The target is a DUF120 domain-containing protein from Vibrio, and the sequence used here may be just one domain of it.

Target sequence: MEISGTVSSRTNGRRGAIDAPSESQILELNPSRKSKILSCTNWVEVAEGTLNLKVLERDFEQLTAPMAIFIEKGIDVVYPTGWSHIPKMREEYWYFKATLNNEAVLVRRAKIPHSKSLIEVFAENKLRDKLVLKDNDLILLTF

The starting binder is a helical minibinder of 85 residues: GLRELFEKAKNSSDWQYRARQLQYGLMEVAMEKAKSMDPKNVAKLKSVLAEQFIVIYKIIEAEKSQLPGLFEELKKLFEEFLKIV

Co-folded model of the target and the binder:
């Protein structure tokens, strides 16, 4: 199965992006996530940050729970500073093994997403640097 | 806007997805409005937002037969929120 996507920047507002924790900060707060990623791959480390990809909703919907290599349940969404008292969303995330331009990656989607056009990609090395990726570059994921 | 997101959630067979879209939209609007509000009024904005989030979580976990009552409850809070923002 193949999914085409374009490299995308974060779509949150500037203030939200400034105040929201990065994926590397989230990984430090969720050591079980990092440990699970490493146990499911042969990786030595997980790169800081994720690569965001814009995809077709039809392609997003092809990523189903039976295909996931692992499922992460009961994760509270982290809110920007000053909003931490708002009731937390409990999220479930699905992770999928894939190849991006011959790089082994993990693809993540939410079970109940807020967008069906964005997926996140984890890798051992920072993909933007290793593959010299720029916003709007077309890439292919193979599952 | 927010009214479009509300109606999509109420009328969609994919209500879990659309309710989550509404939830993110409400958070974004609340955060933006709070930048220009008197700090004394921000507490009420956050209170009404929090009440909506509680109902939205019920909607996401609900059976289809429970949705009409939950959306009636949400509608009251949503209209209150729109008066603030």
């Amino acid at each position: 199965m193949e999914i085409s996507g374009t490299v995308s920047s974060r779509t949150n507002g500037r203030r939200g992006a400034i105040d929201a924790p990065s994926e590397s900060q989230i990984l430090e707060l969720n050591p079980s996530r990092k440990s699970k990623i490493l146990s499911c791959t042969n990786w030595v480390e997980v790169a800081e940050g994720t690569l965001n990809l814009k995809v077709l909703e039809r392609d997003f919907e092809q990523l189903t729970a039976p295909m996931a290599i692992f499922i992460e349940k009961g994760i509270d969404v982290v809110y920007p500073t000053g909003w931490s008292h708002i009731p937390k969303m409990r999220e479930e995330y699905w992770y999928f093994k894939a190849t991006l331009n011959n790089e082994a990656v993990l693809v993540r989607r939410a079970k109940i997403p807020h967008s069906k056009s964005l997926i996140e990609v984890f890798a051992e090395n920072k993909l933007r640097d290793k593959l010299v990726l720029k916003d709007n570059d077309l890439i292919l994921l193979t599952f | 806007g927010l009214r479009e997101l509300f109606e999509k959630a109420k009328n969609s067979s994919d209500w879990q997805y659309r309710a989550r879209q509404l939830q993110y939209g409400l958070m974004e609007v609340a955060m933006e409005k709070a930048k220009s509000m008197d700090p004394k009024n921000v507490a009420k904005l956050k209170s009404v937002l929090a009440e909506q989030f509680i109902v939205i979580y019920k909607i996401i976990e609900a059976e289809k037969s429970q949705l009409p009552g939950l959306f009636e409850e949400l509608k009251k809070l949503f209209e209150e929120f729109l008066k603030i923002v």

The site is mostly loops. One target stretch runs from Tyr79 through Trp83, Ile86 and Pro87 to Met89, and faces binder helices 2 and 3. Another, Ile112 to Lys116, meets the start of helix 2, with the target's Glu91, Arg14 and Arg15 nearby. All the structures and outcomes here come from computational predictions assessed at the interface, and none is measured.

## Mutant 1: I60F

Binder Ile60, on helix 3, only grazes target Ile112. With I60F the modelled interaction is about the same. The ring reaches Ile112, but binder Tyr57 loses its hydrogen bond to target Tyr79, so gains and losses may cancel. The parent sequence stays.

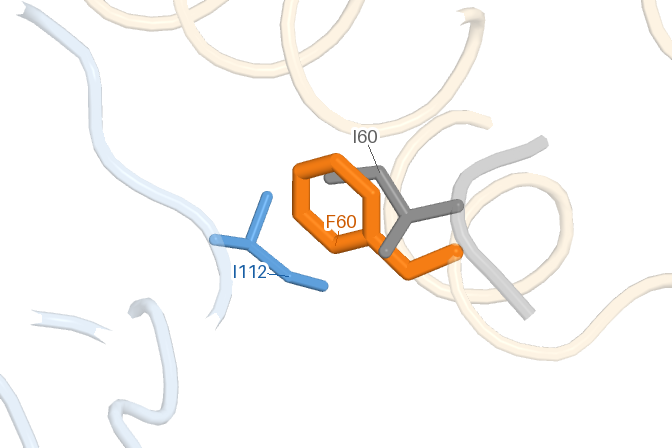
I60F beside target Ile112, with the old side chain gray, the new one orange and target residues blue. In every panel, a dashed line is a polar contact in that particular model; the text follows the consensus of the predictions, so the two can differ.

## Mutant 2: M27F and L49E

Binder Met27 (helix 2) and Leu49 (helix 3) both rest on target Trp83 and Ile86, and Met27 also touches Tyr79. The pair of substitutions weakens the modelled interaction. Glu49 trades its packing for a hydrogen bond to target His85, Phe27 misses Tyr79, and binder Ala30 and Ala34 leave Trp83. The hydrophobic patch seems disrupted, though either change could be responsible.

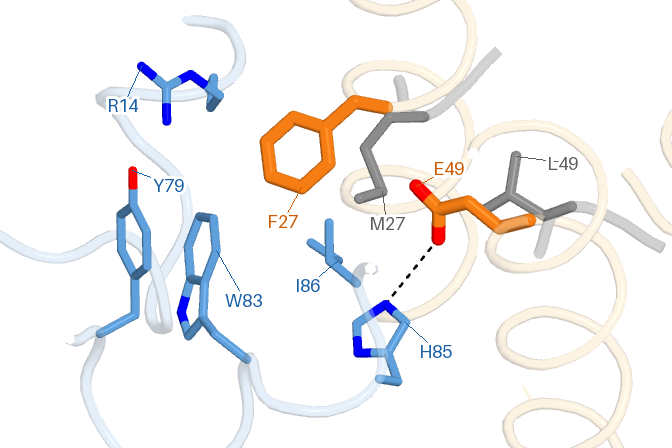
M27F and L49E with target Tyr79, Trp83, His85 and Ile86.

## Mutant 3: A50M

Binder Ala50, on helix 3, sits against target Pro87. The modelled interaction gets weaker with A50M. Methionine still touches Pro87, but binder Tyr57 loses hydrogen bonds to target Tyr79 and the Pro87 backbone. The extra bulk probably nudges the loop away.

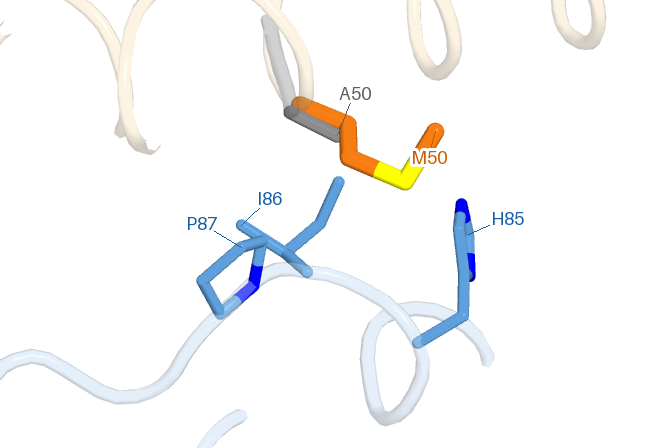
A50M near target His85, Ile86 and Pro87.

## Mutant 4: Y24F

On helix 2, binder Tyr24 lies against target His114. Y24F leaves the modelled interaction essentially unchanged and is not kept. Phenylalanine packs the same way, suggesting that the hydroxyl adds little.

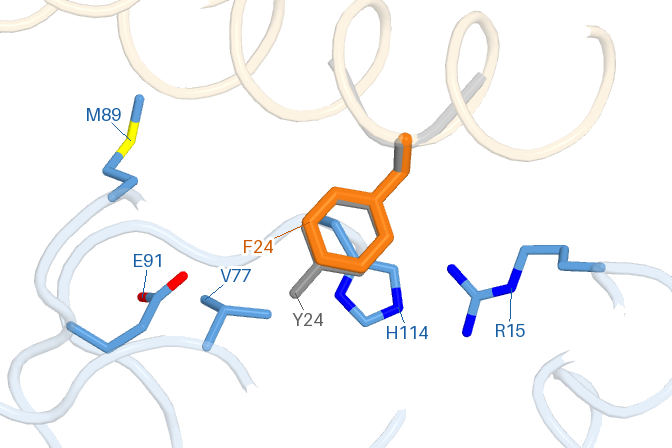
Y24F with target Arg15, Glu91 and His114.

## Mutant 5: D14S

Binder Asp14, in the loop before helix 2, forms a salt bridge with target Lys116. D14S gives a weaker modelled interaction. Serine finds no lasting partner, so the lost charge pair is the likely cost.

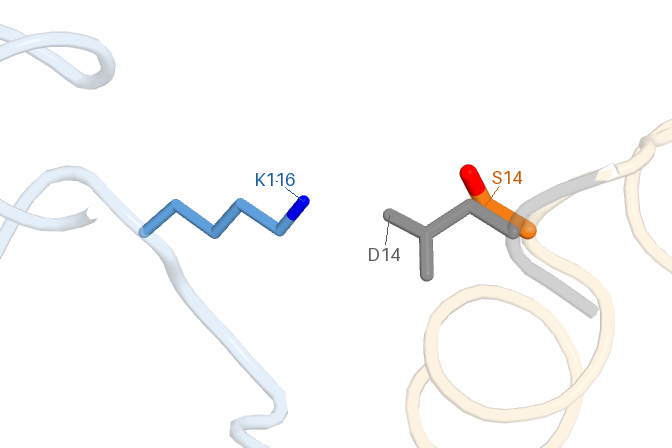
D14S and target Lys116.

## Mutant 6: Y17Q

Binder Tyr17, on helix 2, covers target Pro113, Ser115 and Lys116. After Y17Q the modelled interaction weakens. Glutamine misses Ser115, and binder Arg20 shifts its backbone hydrogen bond from target Ile112 to Arg90. A broad ring may seat this loop better than a flexible amide.

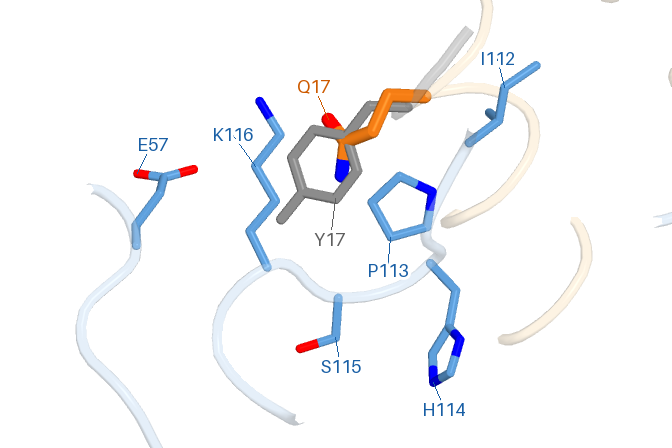
Y17Q with target Pro113, Ser115 and Lys116.

## Mutant 7: Y24D

Y24D replaces the binder ring lying on target His114 with a short acid. The modelled interaction gets stronger, and this becomes the parent sequence. Asp24 hydrogen-bonds to His114 and touches target Arg15, while binder Arg20 also gains a hydrogen bond to His114. A carboxylate plausibly suits this polar, basic corner better than either aromatic ring.

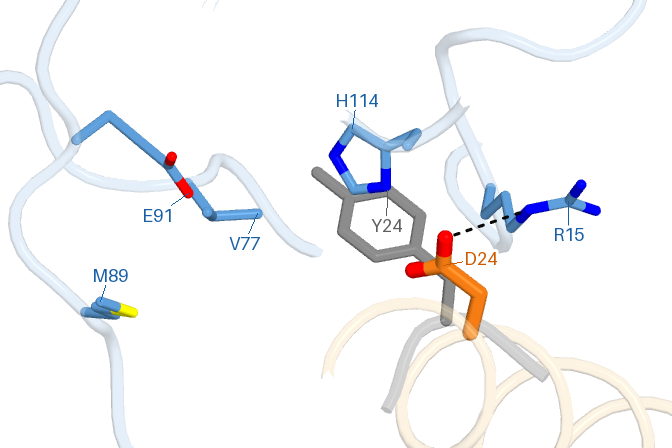
Y24D with target Arg15, Glu91 and His114.

## Mutant 8: M27E

In the new parent sequence, binder Met27 leans on target Trp83. With M27E, the modelled interaction is weaker. Glu27 leaves Trp83 and hydrogen-bonds to target Tyr79, while binder Tyr57 loses its own bond to that residue. The exchange of donors and acceptors may not repay the lost packing here.

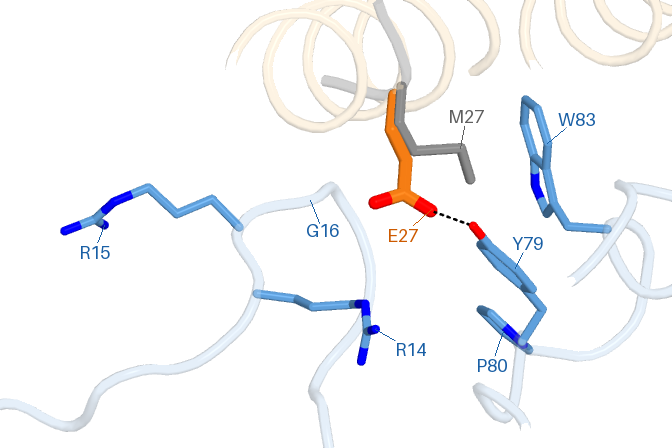
M27E with target Arg14, Tyr79 and Trp83.

## Mutant 9: R20K and K46Y

Binder Arg20, on helix 2, forms a salt bridge with target Glu91 and hydrogen-bonds to His114 and the Ile112 backbone. Binder Lys46, on helix 3, bonds to the target's Gly82 backbone and lies along Trp83 and His85. The modelled interaction becomes far weaker. Lys20 keeps the salt bridge and backbone bond, whereas Tyr46 retains only His85, and binder Ala30 and Ala34 come off Trp83. That points toward position 46, but neither substitution is tested alone.

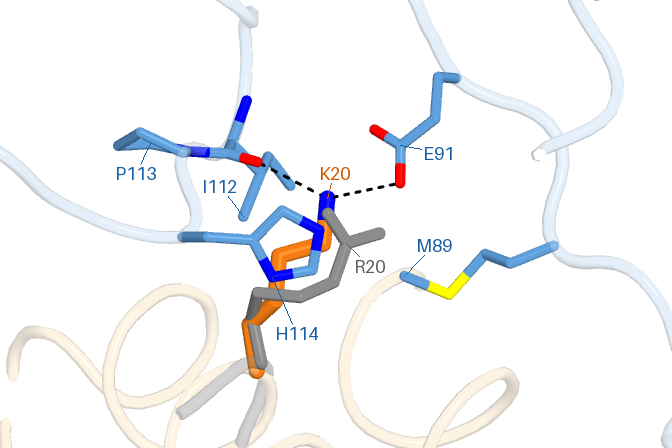
R20K with target Met89, Glu91, Ile112 and His114.

## Mutant 10: L49Q

Binder Leu49 nestles against target Trp83 and Ile86. L49Q weakens the modelled interaction. Glutamine hydrogen-bonds to Trp83 but gives up the packing, and binder Ala50 loses target Pro87. As with Glu49 earlier, a polar group seems a poor replacement on this greasy surface.

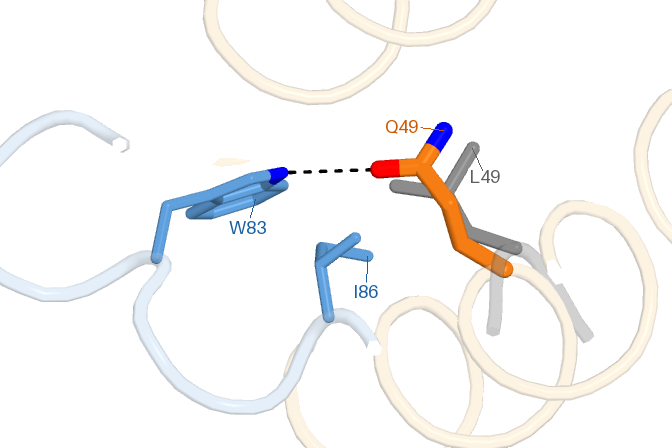
L49Q with target Trp83 and Ile86.

## Mutant 11: F53D

Binder Phe53, on helix 3, contacts target Ile86 and Pro87. The modelled interaction comes out weaker with F53D. Aspartate gains a salt bridge with target Arg14, but both nonpolar contacts go, along with binder Tyr57's bond to the Pro87 backbone. The packing is apparently worth more than the charge pair.

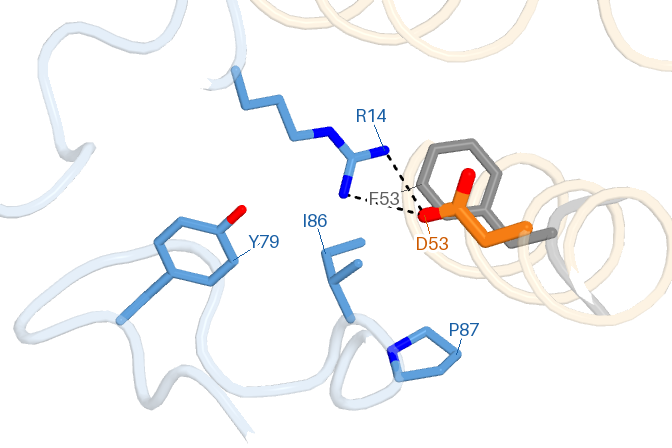
F53D with target Arg14, Ile86 and Pro87.

## Mutant 12: D24S

Binder Asp24 hydrogen-bonds to target His114 and touches Arg15. D24S makes the modelled interaction weaker. Serine keeps the hydrogen bond but loses Arg15, and binder Arg20 lets go of the target's Ile112 backbone. Aspartate's advantage therefore probably involves its charge or reach as well.

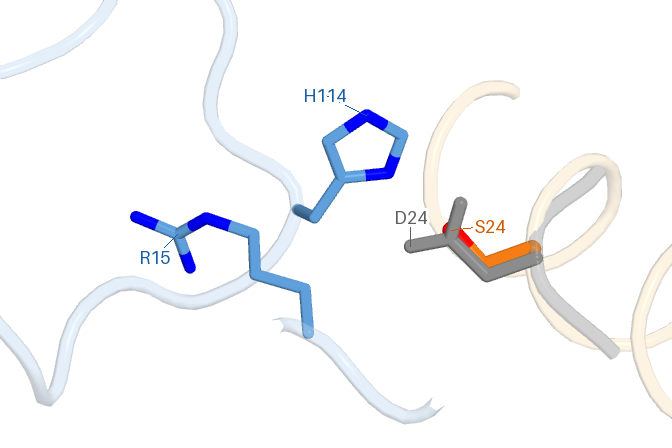
D24S with target Arg15 and His114.

## Mutant 13: F6Y

Binder Phe6, on helix 1, has no persistent contact with the target. The modelled interaction hardly changes with F6Y, and the parent sequence stands. Tyrosine is likewise out of reach.

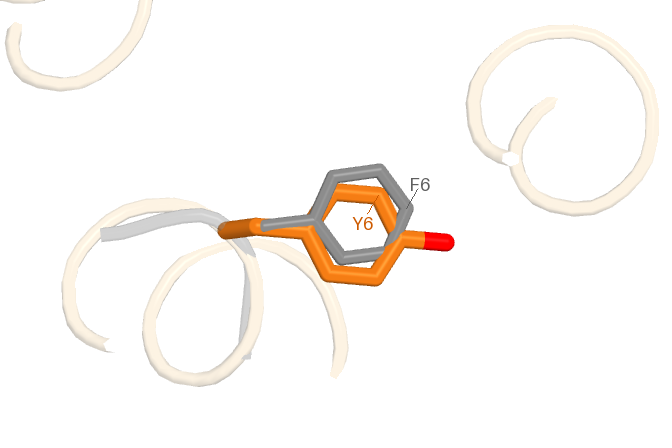
F6Y, with no target residue close enough to draw.

## Mutant 14: Y57P

Binder Tyr57, on helix 3, spans target Pro87, Lys88 and Met89, hydrogen-bonding to Tyr79 and the backbone of Pro87 and Met89. Y57P yields a weaker modelled interaction. Only the packing on Met89 survives. Proline cannot supply those hydrogen bonds and may also distort the helix.

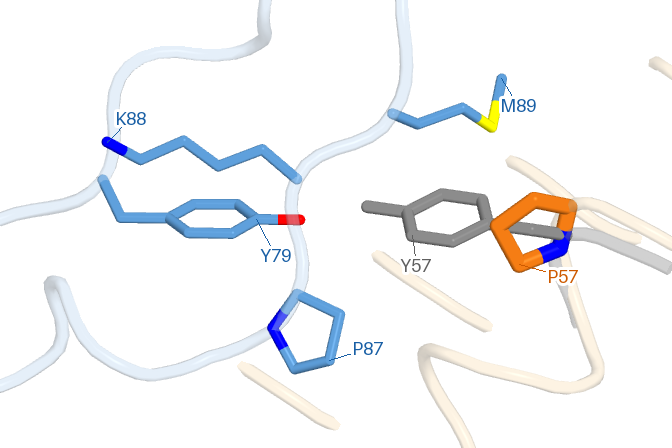
Y57P with target Tyr79, Pro87, Lys88 and Met89.

## Mutant 15: I60F

I60F is now made alongside binder Asp24, in a parent sequence where Ile60 touches target Met89. The modelled interaction strengthens, and the substitution is carried forward. Phe60 reaches both Met89 and Ile112 on the target, plausibly bridging the loops. Since it was neutral alongside Tyr24, its value seems to depend on the background.

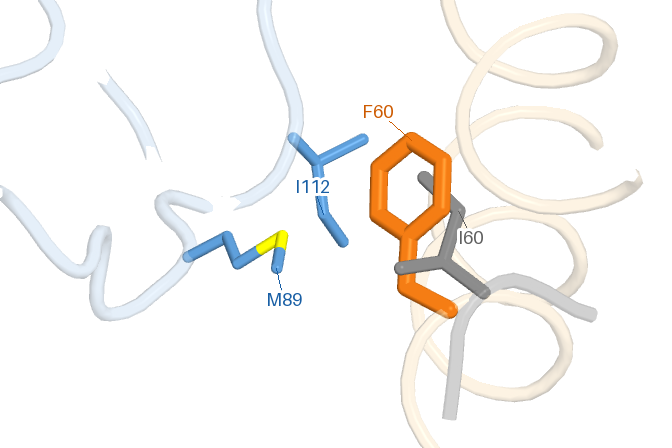
I60F with target Met89 and Ile112.

## Mutant 16: D14K and L45V

Binder Asp14 pairs with target Lys116, while Leu45, on helix 3, just brushes target Trp83. Together, the substitutions leave the modelled interaction far weaker. The complex cannot be placed reliably, so there are no new contacts to interpret. Repulsion between Lys14 and Lys116 would fit the D14S result, but L45V may contribute.

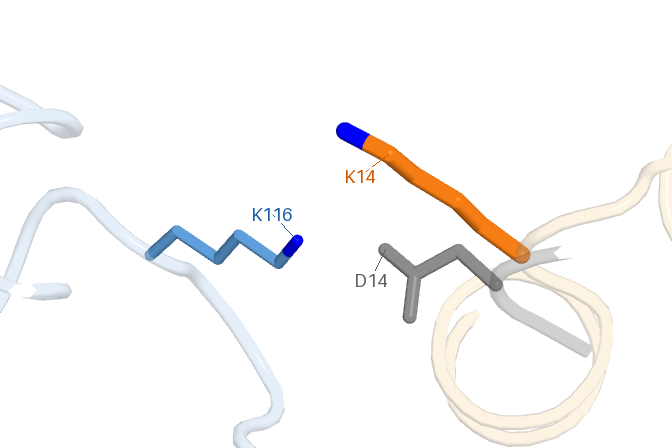
D14K and target Lys116.

## Mutant 17: M27E and V42A

Binder Met27 now touches target Pro80, Trp83 and Ile86, and Val42, on helix 3, has no regular partner on the target. The modelled interaction gets stronger, and both substitutions enter the parent sequence. Glu27 again bonds to target Tyr79 as binder Tyr57 releases it, but now adds a salt bridge with target Arg14. Ala42 makes no steady contact. The salt bridge may explain the contrast with M27E alone, but both Ala42 and Phe60 are new since then, so the credit cannot be assigned.

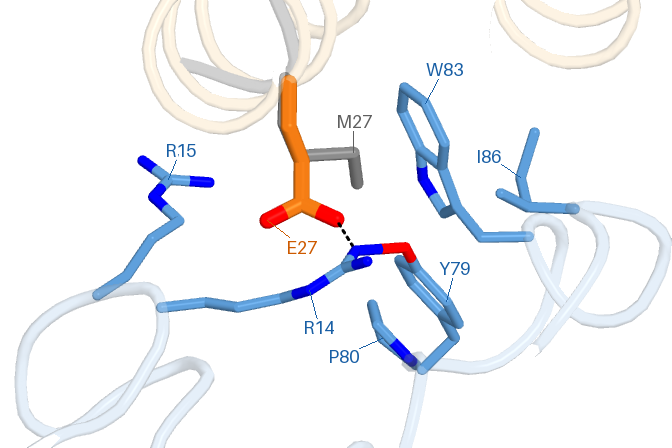
M27E with target Arg14, Tyr79, Pro80 and Trp83.

## Mutant 18: Y57M

Binder Tyr57 still lies across target Pro87, Lys88 and Met89 and bonds to the Pro87 backbone. With Y57M the modelled interaction is far weaker. Methionine touches only Met89, and binder Glu27 and Met31 lose target Tyr79. Methionine suits a helix, so the missing ring and hydroxyl are the likely problem, as they may be with proline.

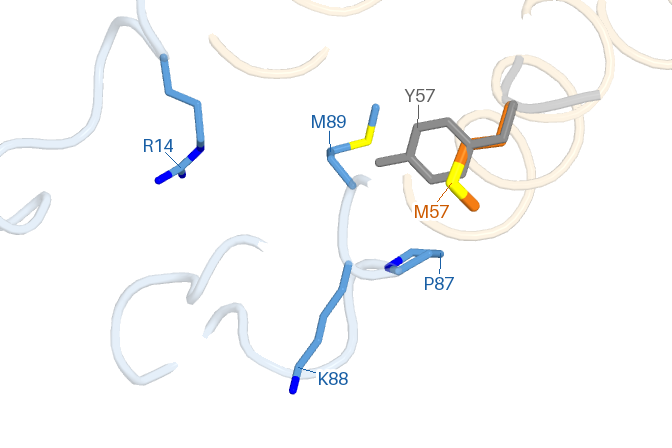
Y57M with target Pro87, Lys88 and Met89.

## What the target asks of a binder

The best design is mutant 17, which combines Y24D, M27E, V42A and I60F. Its modelled interaction is far stronger than the starting binder's, and its interface is predicted with confidence.

Final sequence: GLRELFEKAKNSSDWQYRARQLQDGLEEVAMEKAKSMDPKNAAKLKSVLAEQFIVIYKIFEAEKSQLPGLFEELKKLFEEFLKIV

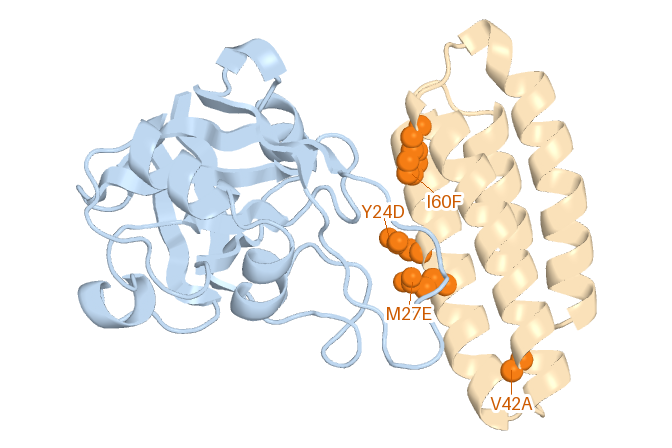
The final complex, with the target pale blue, the binder pale orange and side chains that differ from the start as orange spheres.

The predictions favor nonpolar cover for target Trp83, Ile86 and Pro87, supplied by binder Leu49 and Phe53, with a small residue at 50. They favor tyrosine at 57 along the same loop, tyrosine at 17 against target Pro113, and, with Asp24 present, phenylalanine at 60 between target Met89 and Ile112.

Around this packing they favor matched polar groups: binder Asp14 facing target Lys116, Asp24 by His114 and Arg15, and, in the final background, Glu27 by Arg14 and Tyr79. Binder Arg20 and Lys46, which hold target Glu91 and the Gly82 backbone respectively, look worth keeping, though they are only tested together.

The predictions disfavor polar residues at binder positions 49 and 53, even when they gain a hydrogen bond or salt bridge. They also disfavor bulk at 50, losing the rings at 17 and 57, and removing the acids at 14 and 24.